The target is a bacterial VapC family toxin from a type II toxin-antitoxin system.

Target sequence (numbered sequentially): MLDTHVWFWYLVGSDRLPPGLRDAIDDALGELWLSPISVWELCMLDERGRVRLEPDRRSWVEEALGRLPLEEASLNREVALVSSEVELAQRDPADRFLAATALVFGLTLLTVDERLTNAPGIPTRSS

Starting nanobody (also numbered sequentially): QVQLVESGGGLVQPGRSLRLSCAASGYISSDSLMAWYRQAPGKQRELVASILGPRLKYYADSVKGRFTISRDNGKNTVYLQMNSLKPEDTAVYYCNVDRGRYWGQGTQVTVSS

The predicted pose of the binder on its target:
Amino acid sequence: MLDTHVWFWYLVGSDRLPPGLRDAIDDALGELWLSPISVWELCMLDERGRVRLEPDRRSWVEEALGRLPLEEASLNREVALVSSEVELAQRDPADRFLAATALVFGLTLLTVDERLTNAPGIPTRSS
Amino acid sequence: QVQLVESGGGLVQPGRSLRLSCAASGYISSDSLMAWYRQAPGKQRELVASILGPRLKYYADSVKGRFTISRDNGKNTVYLQMNSLKPEDTAVYYCNVDRGRYWGQGTQVTVSS
């Protein structure tokens, strides 16, 4: 499962993506997952002007999802319940939902966020 | 094997325009990611713009509205149209294909009065 930044960095070719994670994505094509929370986060970055998605954020996301096939890790009731139970040192609701999604779906979360990689019981890969 | 050759760099005054080109000598899939990076002296290399397929474009915040990326798959070429150039755009500009798999040698862009 890709976190939001790992997904975005891979798509745009950013050097911020560690080579080990890039290789992991390339090796796992057809077995990758994305939460709807990551799509929402990218839309918020565009709305706030921190990225520019052309021609518009919907068309950009739809084409991106067509070019990098990802299974949807749905935001369901079990994810919502588990998100209230995860032990994270932070208050970011998106990180709680991503962590909970990884647990519910039995997935490893590809992330460089130390708040997630240091969280007990959350399966993560950062390189 | 793919070789990338950048062209179109130079010395220009602020407010002027340049068009960078990067021609590939080899097979590049139409689904390959093509990108422009830049590196100013003493700074880390940064992604300026990228294009995946005909319309999936990304621009760094510092260049949005001023720079336009495009590609011609028939010529295996990616372009960067740079308008309203500023001194802070001074850097070596690198062409990149396949997320760091292939790099050009770079072309110098200098914006100075």

All structures and binding effects here are computed predictions, not experimental measurements.

## Lysine at 58

Y58, in the nanobody's CDR2, rests against the target's F8 and V12. Is any binding benefit predicted from Y58K?

None. It is a severe liability, and the model cannot place the nanobody reliably. A flexible, charged lysine is probably a poor substitute for an aromatic ring on this hydrophobic patch. The starting design remains the incumbent.

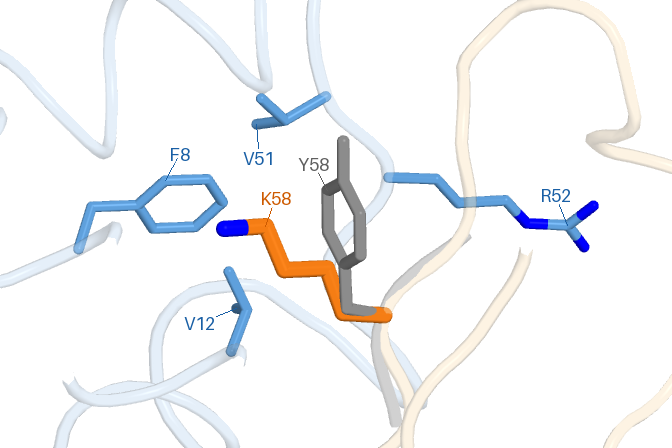
Y58K laid onto the earlier pose near target F8 and V12, with the old side chain gray, the new one orange and target residues blue. Each close-up shows one of several predicted models, with close polar atoms joined by dashes; a bond that most other predictions lack is treated as absent in the text.

## Proline at 56

L56 in CDR2 lies against the target's W60, E63 and A64. Is L56P predicted to be good or bad for binding?

Very bad, and no dependable pose emerges. Proline lacks leucine's reach and restricts the backbone, so it may both uncover this helical surface and distort the loop.

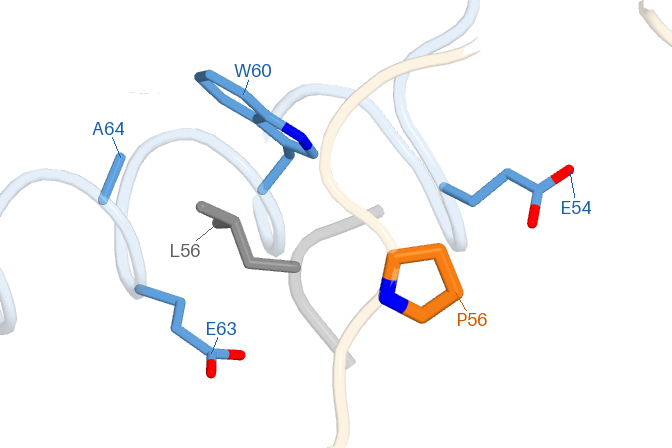
L56P laid onto the earlier pose, beside target W60, E63 and A64.

## Phenylalanine at 50

S50 in CDR2 hydrogen-bonds to the backbone of target V12. How is the predicted outcome of S50F best characterised?

Impaired binding, with the nanobody's placement left uncertain. Phenylalanine has no hydroxyl to make that bond, and its ring may be too bulky so close to the target's backbone.

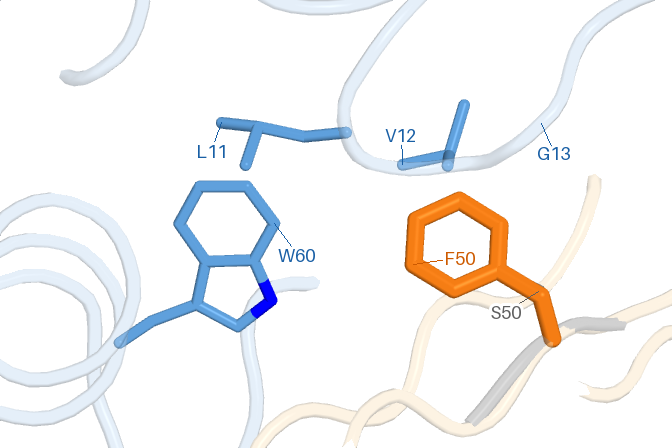
S50F laid onto the earlier pose, near target L11, V12 and G13.

## Isoleucine at 55

R55 in CDR2 leans on target E63 and forms a salt bridge with it. Is the R55I design expected to keep, gain or lose binding?

It is likely to gain binding, and it becomes the incumbent. I55 gives up the salt bridge but touches the target's P55 and S59 as well as E63. That broader nonpolar contact may compensate in this setting.

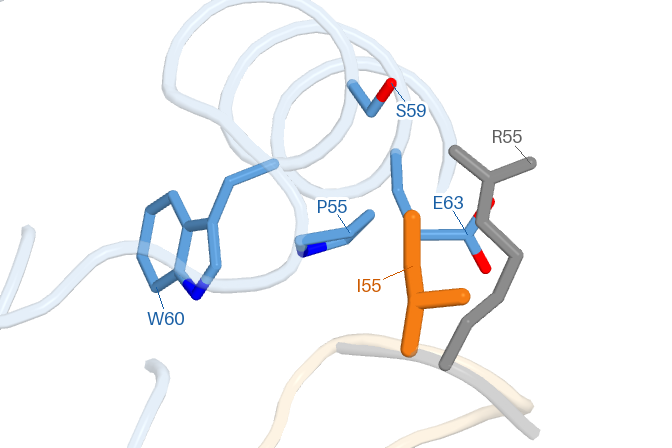
R55I with target P55, S59 and E63.

## Valine at 99

R99 in CDR3 lies against target Y10 and hydrogen-bonds to its backbone, while its own backbone bonds to target R22. Is the R99V design predicted to be a stronger binder than the incumbent, or a weaker one?

A much weaker one, without a trustworthy pose. Short, nonpolar valine presumably cannot match arginine's reach or its side-chain hydrogen bonding.

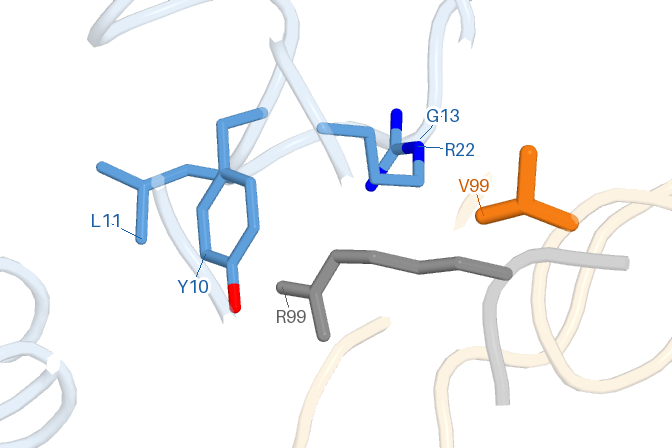
R99V near target Y10 and R22.

## Glycine at 50

The incumbent's S50 supplies the hydrogen bond to the backbone of target V12. In what direction, if any, would S50G move predicted binding?

Sharply downward, and the model settles on no clear arrangement. Glycine cannot crowd anything, so the missing hydroxyl, shared with phenylalanine, is a likely cause. Added backbone flexibility may make matters worse.

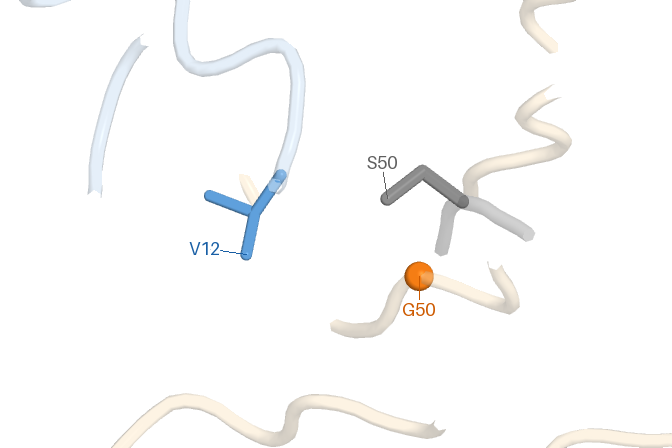
S50G beside target V12.

## Glutamine at 100

G100 in CDR3 has no lasting contact with the target. Is any binding benefit predicted from G100Q?

Yes, and this design becomes the incumbent, carrying I55 and Q100. The glutamine hydrogen-bonds to the backbone of target G13 and rests against D15. Elsewhere, binder L33 gains contact with G13, and binder R101 forms a salt bridge with target D23, though it also nears the like-charged R22. Anchoring to the target's loop may help seat the rest of CDR3.

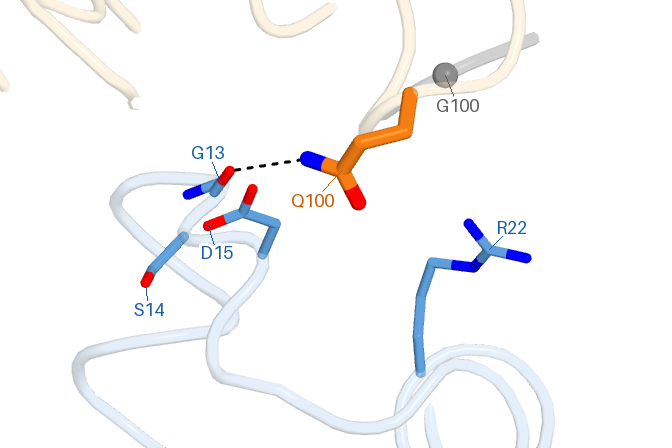
G100Q with target G13, S14, D15 and R22.

## Valine at 58

The ring of binder Y58 covers target F8 and V12. Is Y58V predicted to be good or bad for binding?

Very bad, with no convincing placement of the nanobody. Valine is hydrophobic but probably too small to span the patch, which suggests that nonpolar character alone is insufficient.

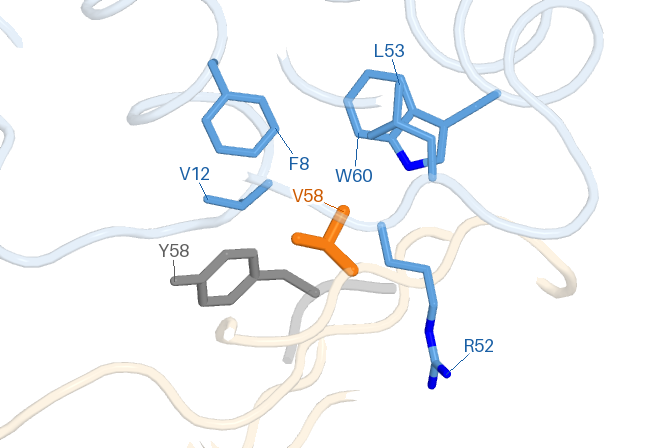
Y58V near target F8 and V12.

## Phenylalanine at 58

Binder Y58 brings a ring tipped with a hydroxyl to target F8 and V12. What binding outcome is predicted for Y58F?

Essentially unchanged binding, so the incumbent keeps Y58. F58 meets the same two target residues. The ring appears to do the work, with little help from the hydroxyl.

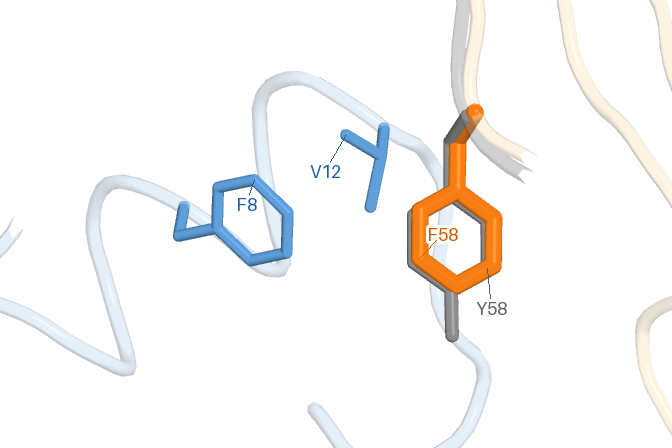
Y58F against target F8 and V12.

## Arginine at 58

Binder Y58 sits on the nonpolar side chains of target F8 and V12. Is the Y58R design expected to keep, gain or lose binding?

It is likely to lose a great deal, and its pose is unresolved. Arginine is large and has a flat tip, but like lysine it brings charge to a patch that seems to want an aromatic ring.

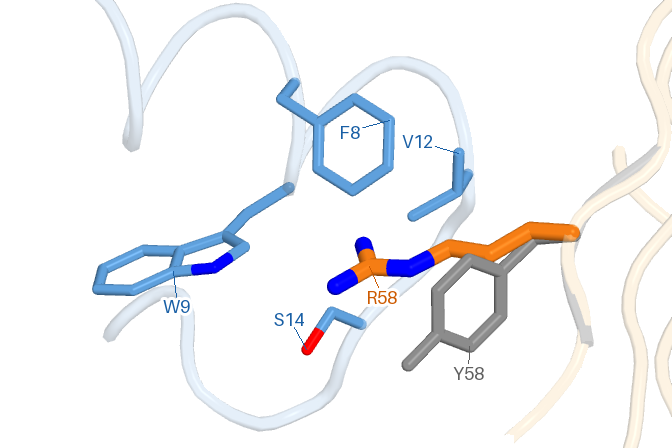
Y58R laid onto the earlier pose, near target F8 and V12.

## Leucine at 54

P54 in CDR2 only grazes target E63 and R67. Is the P54L design predicted to bind more strongly or more weakly than the incumbent?

Neither; it binds about equivalently, and P54 stays. L54 just brushes R67. With so little contact from either residue, this position probably contributes little.

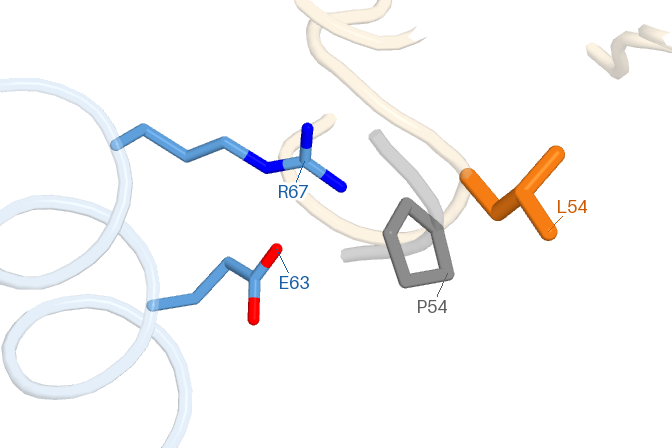
P54L near target E63 and R67.

## Asparagine at 100

Binder Q100 bonds to the backbone of target G13 and lies against D15. Which way, if any, would Q100N move predicted binding?

Downward. N100 loses both contacts and only skims target R22. Binder L33 also leaves G13, R99 stops resting against R22, and R101 is no longer close to that like charge. Asparagine has the same amide on a chain one carbon shorter, so reach is the likely problem.

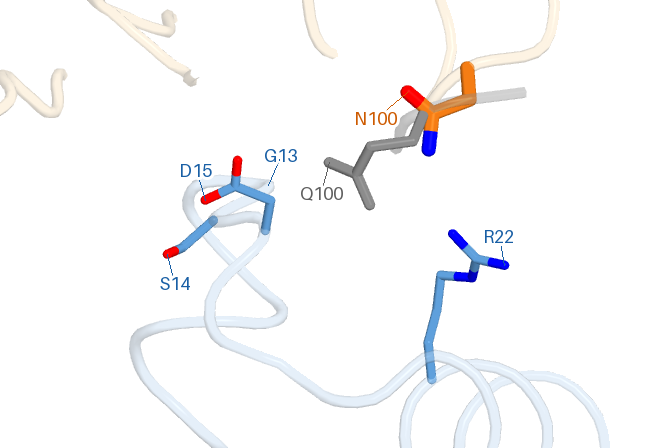
Q100N with target G13, D15 and R22.

## Glutamate at 99

In the incumbent, R99 lies against target Y10 and R22 and makes a hydrogen bond with each. Is any binding benefit predicted from R99E?

None. It is a major liability and yields no reliable pose. A negative charge might seem suited to R22, but glutamate, like valine, cannot donate a side-chain hydrogen bond to the backbone of Y10. That shared loss may explain both results.

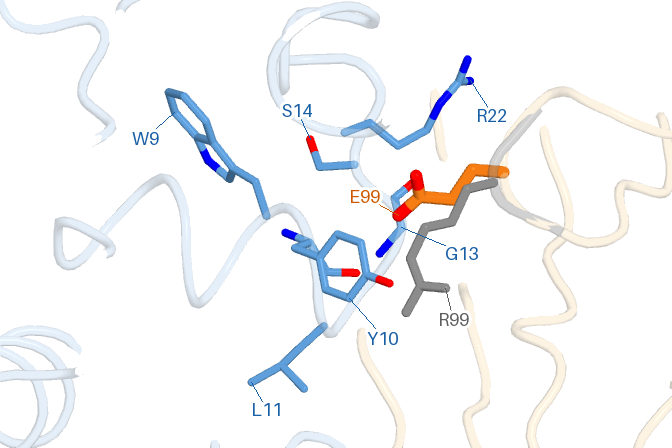
R99E laid onto the earlier pose, near target Y10 and R22.

## Aspartate at 101

R101 in CDR3 forms salt bridges with target D23 and D26 while touching the positively charged R22. Is R101D predicted to be good or bad for binding?

Very bad, and the model cannot dock the design with any certainty. Aspartate removes the like-charge pairing with R22 but forfeits the salt bridges and would probably be repelled by D23 and D26. The acidic residues appear to dominate here.

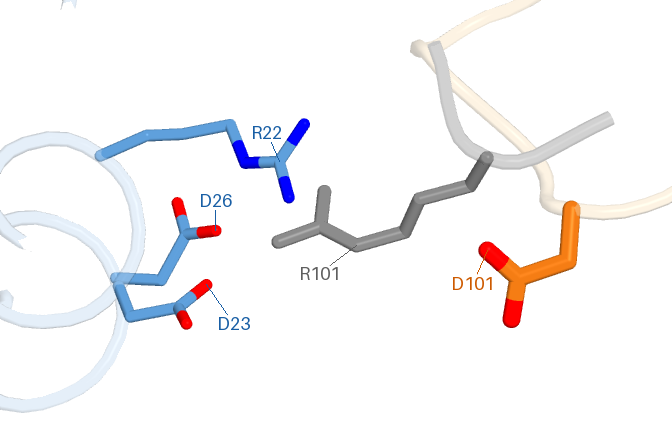
R101D near target R22, D23 and D26.

## Arginine at 55

In the incumbent, I55 touches only target E63. How is the predicted outcome of I55R best characterised?

Greatly improved binding. This design becomes the incumbent, keeping Q100. R55 lies against E63 and restores the salt bridge, and the backbone of binder K57 gains a hydrogen bond to target W60.

This reverses the earlier preference for isoleucine, now with Q100 present. I55 was no longer touching target P55 and S59, which may have removed its advantage, though the contacts do not fully explain so large a swing.

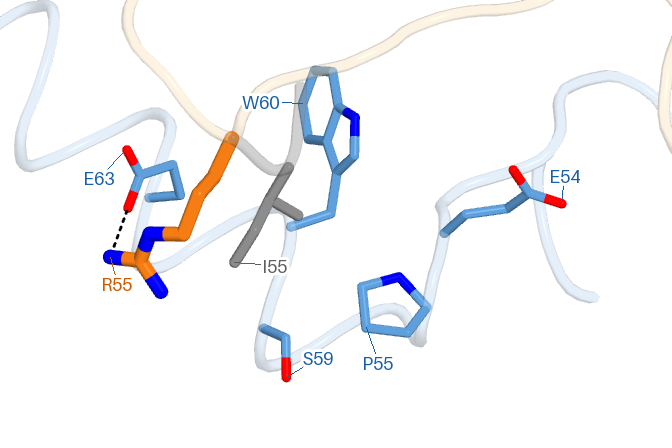
I55R with target P55, S59, W60 and E63.

## Valine at 52

L52 in CDR2 rests against target R67. Is the L52V design expected to keep, gain or lose binding?

It is likely to lose heavily. V52 makes only glancing contact with target L11 and R67, and binder R55 no longer lies snugly against E63. The shorter side chain probably leaves a gap and loosens the neighbouring part of CDR2.

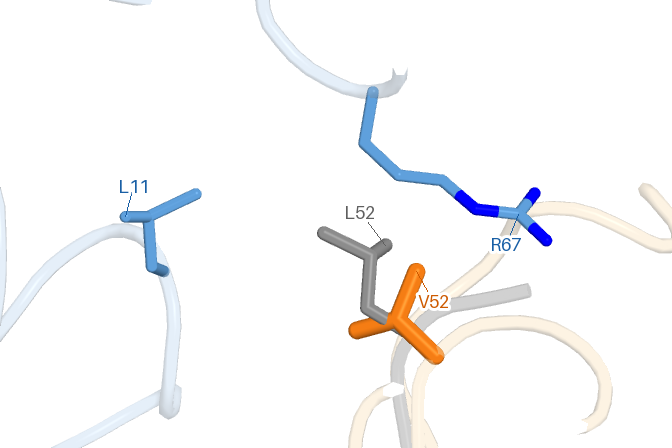
L52V near target L11 and R67.

## Serine at 55

Binder R55 meets target E63 through both close contact and a salt bridge. Is the R55S design predicted to be a stronger binder than the incumbent, or a weaker one?

Neither; it is about equivalent, and R55 stays. S55 hydrogen-bonds to E63. With Q100 present, a polar link to this glutamate seems sufficient without a positive charge, and isoleucine's side chain offers no such link.

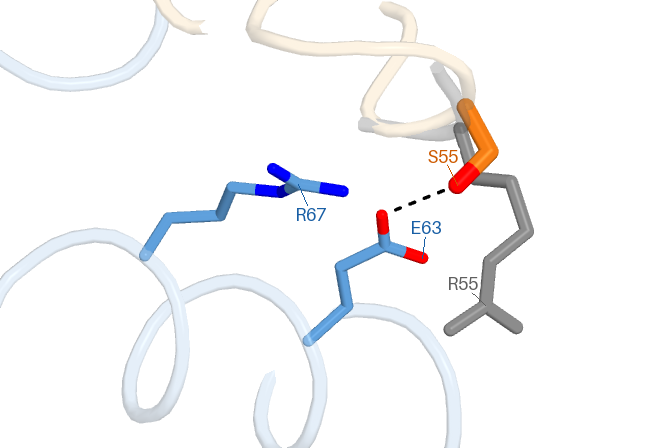
R55S near target E63 and R67.

## Arginine at 59

Y59 in CDR2 lies against target E54. In what direction, if any, would Y59R move predicted binding?

In no clear direction, so the incumbent stands. R59 forms a salt bridge with E54, which may simply offset the lost ring contact. An extra charge pair does not guarantee a predicted gain.

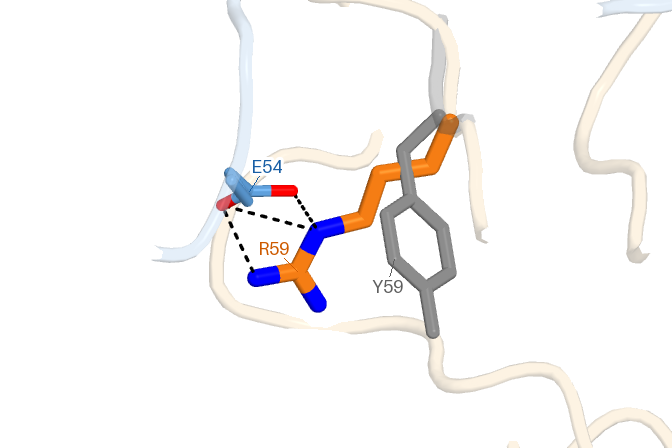
Y59R beside target E54.

## What the predictions favor

The best design overall differs from the start only by G100Q, since R55I is undone. It is predicted to bind far better than the starting nanobody, with a confidently modelled interface.

Final nanobody: QVQLVESGGGLVQPGRSLRLSCAASGYISSDSLMAWYRQAPGKQRELVASILGPRLKYYADSVKGRFTISRDNGKNTVYLQMNSLKPEDTAVYYCNVDRQRYWGQGTQVTVSS

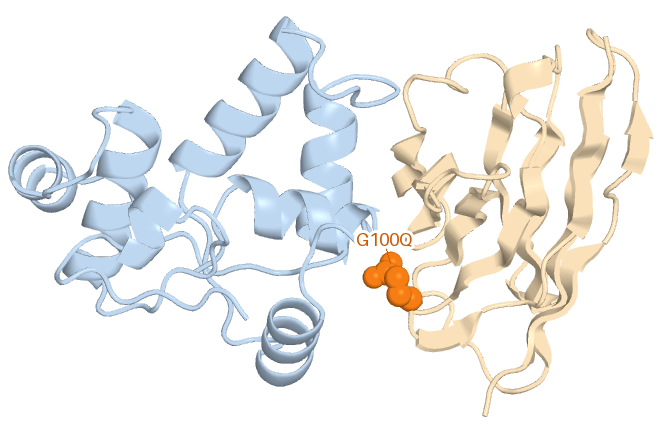
The whole final complex, with the target pale blue, the binder pale orange and the G100Q side chain as orange spheres.

In CDR2, the predictions favor an aromatic ring at 58, either tyrosine or phenylalanine, over target F8 and V12. They also favor serine at 50 to bond with the backbone of V12, leucine at 56 against W60, E63 and A64, and leucine at 52 to reach R67.

In CDR3, they favor long side chains that donate hydrogen bonds: R99 for the backbone of target Y10, Q100 for the backbone of G13, and the positive R101 for D23 and D26.

Binder positions 54 and 59 tolerate the mutations tried. Position 55 depends on its context, and alongside Q100 it does best with a polar partner for target E63, either arginine or serine.

The predictions argue against a positive charge or small side chain at 58, proline at 56, glycine or phenylalanine at 50, shorter side chains at 52, 99 and 100, and acidic residues at 99 and 101.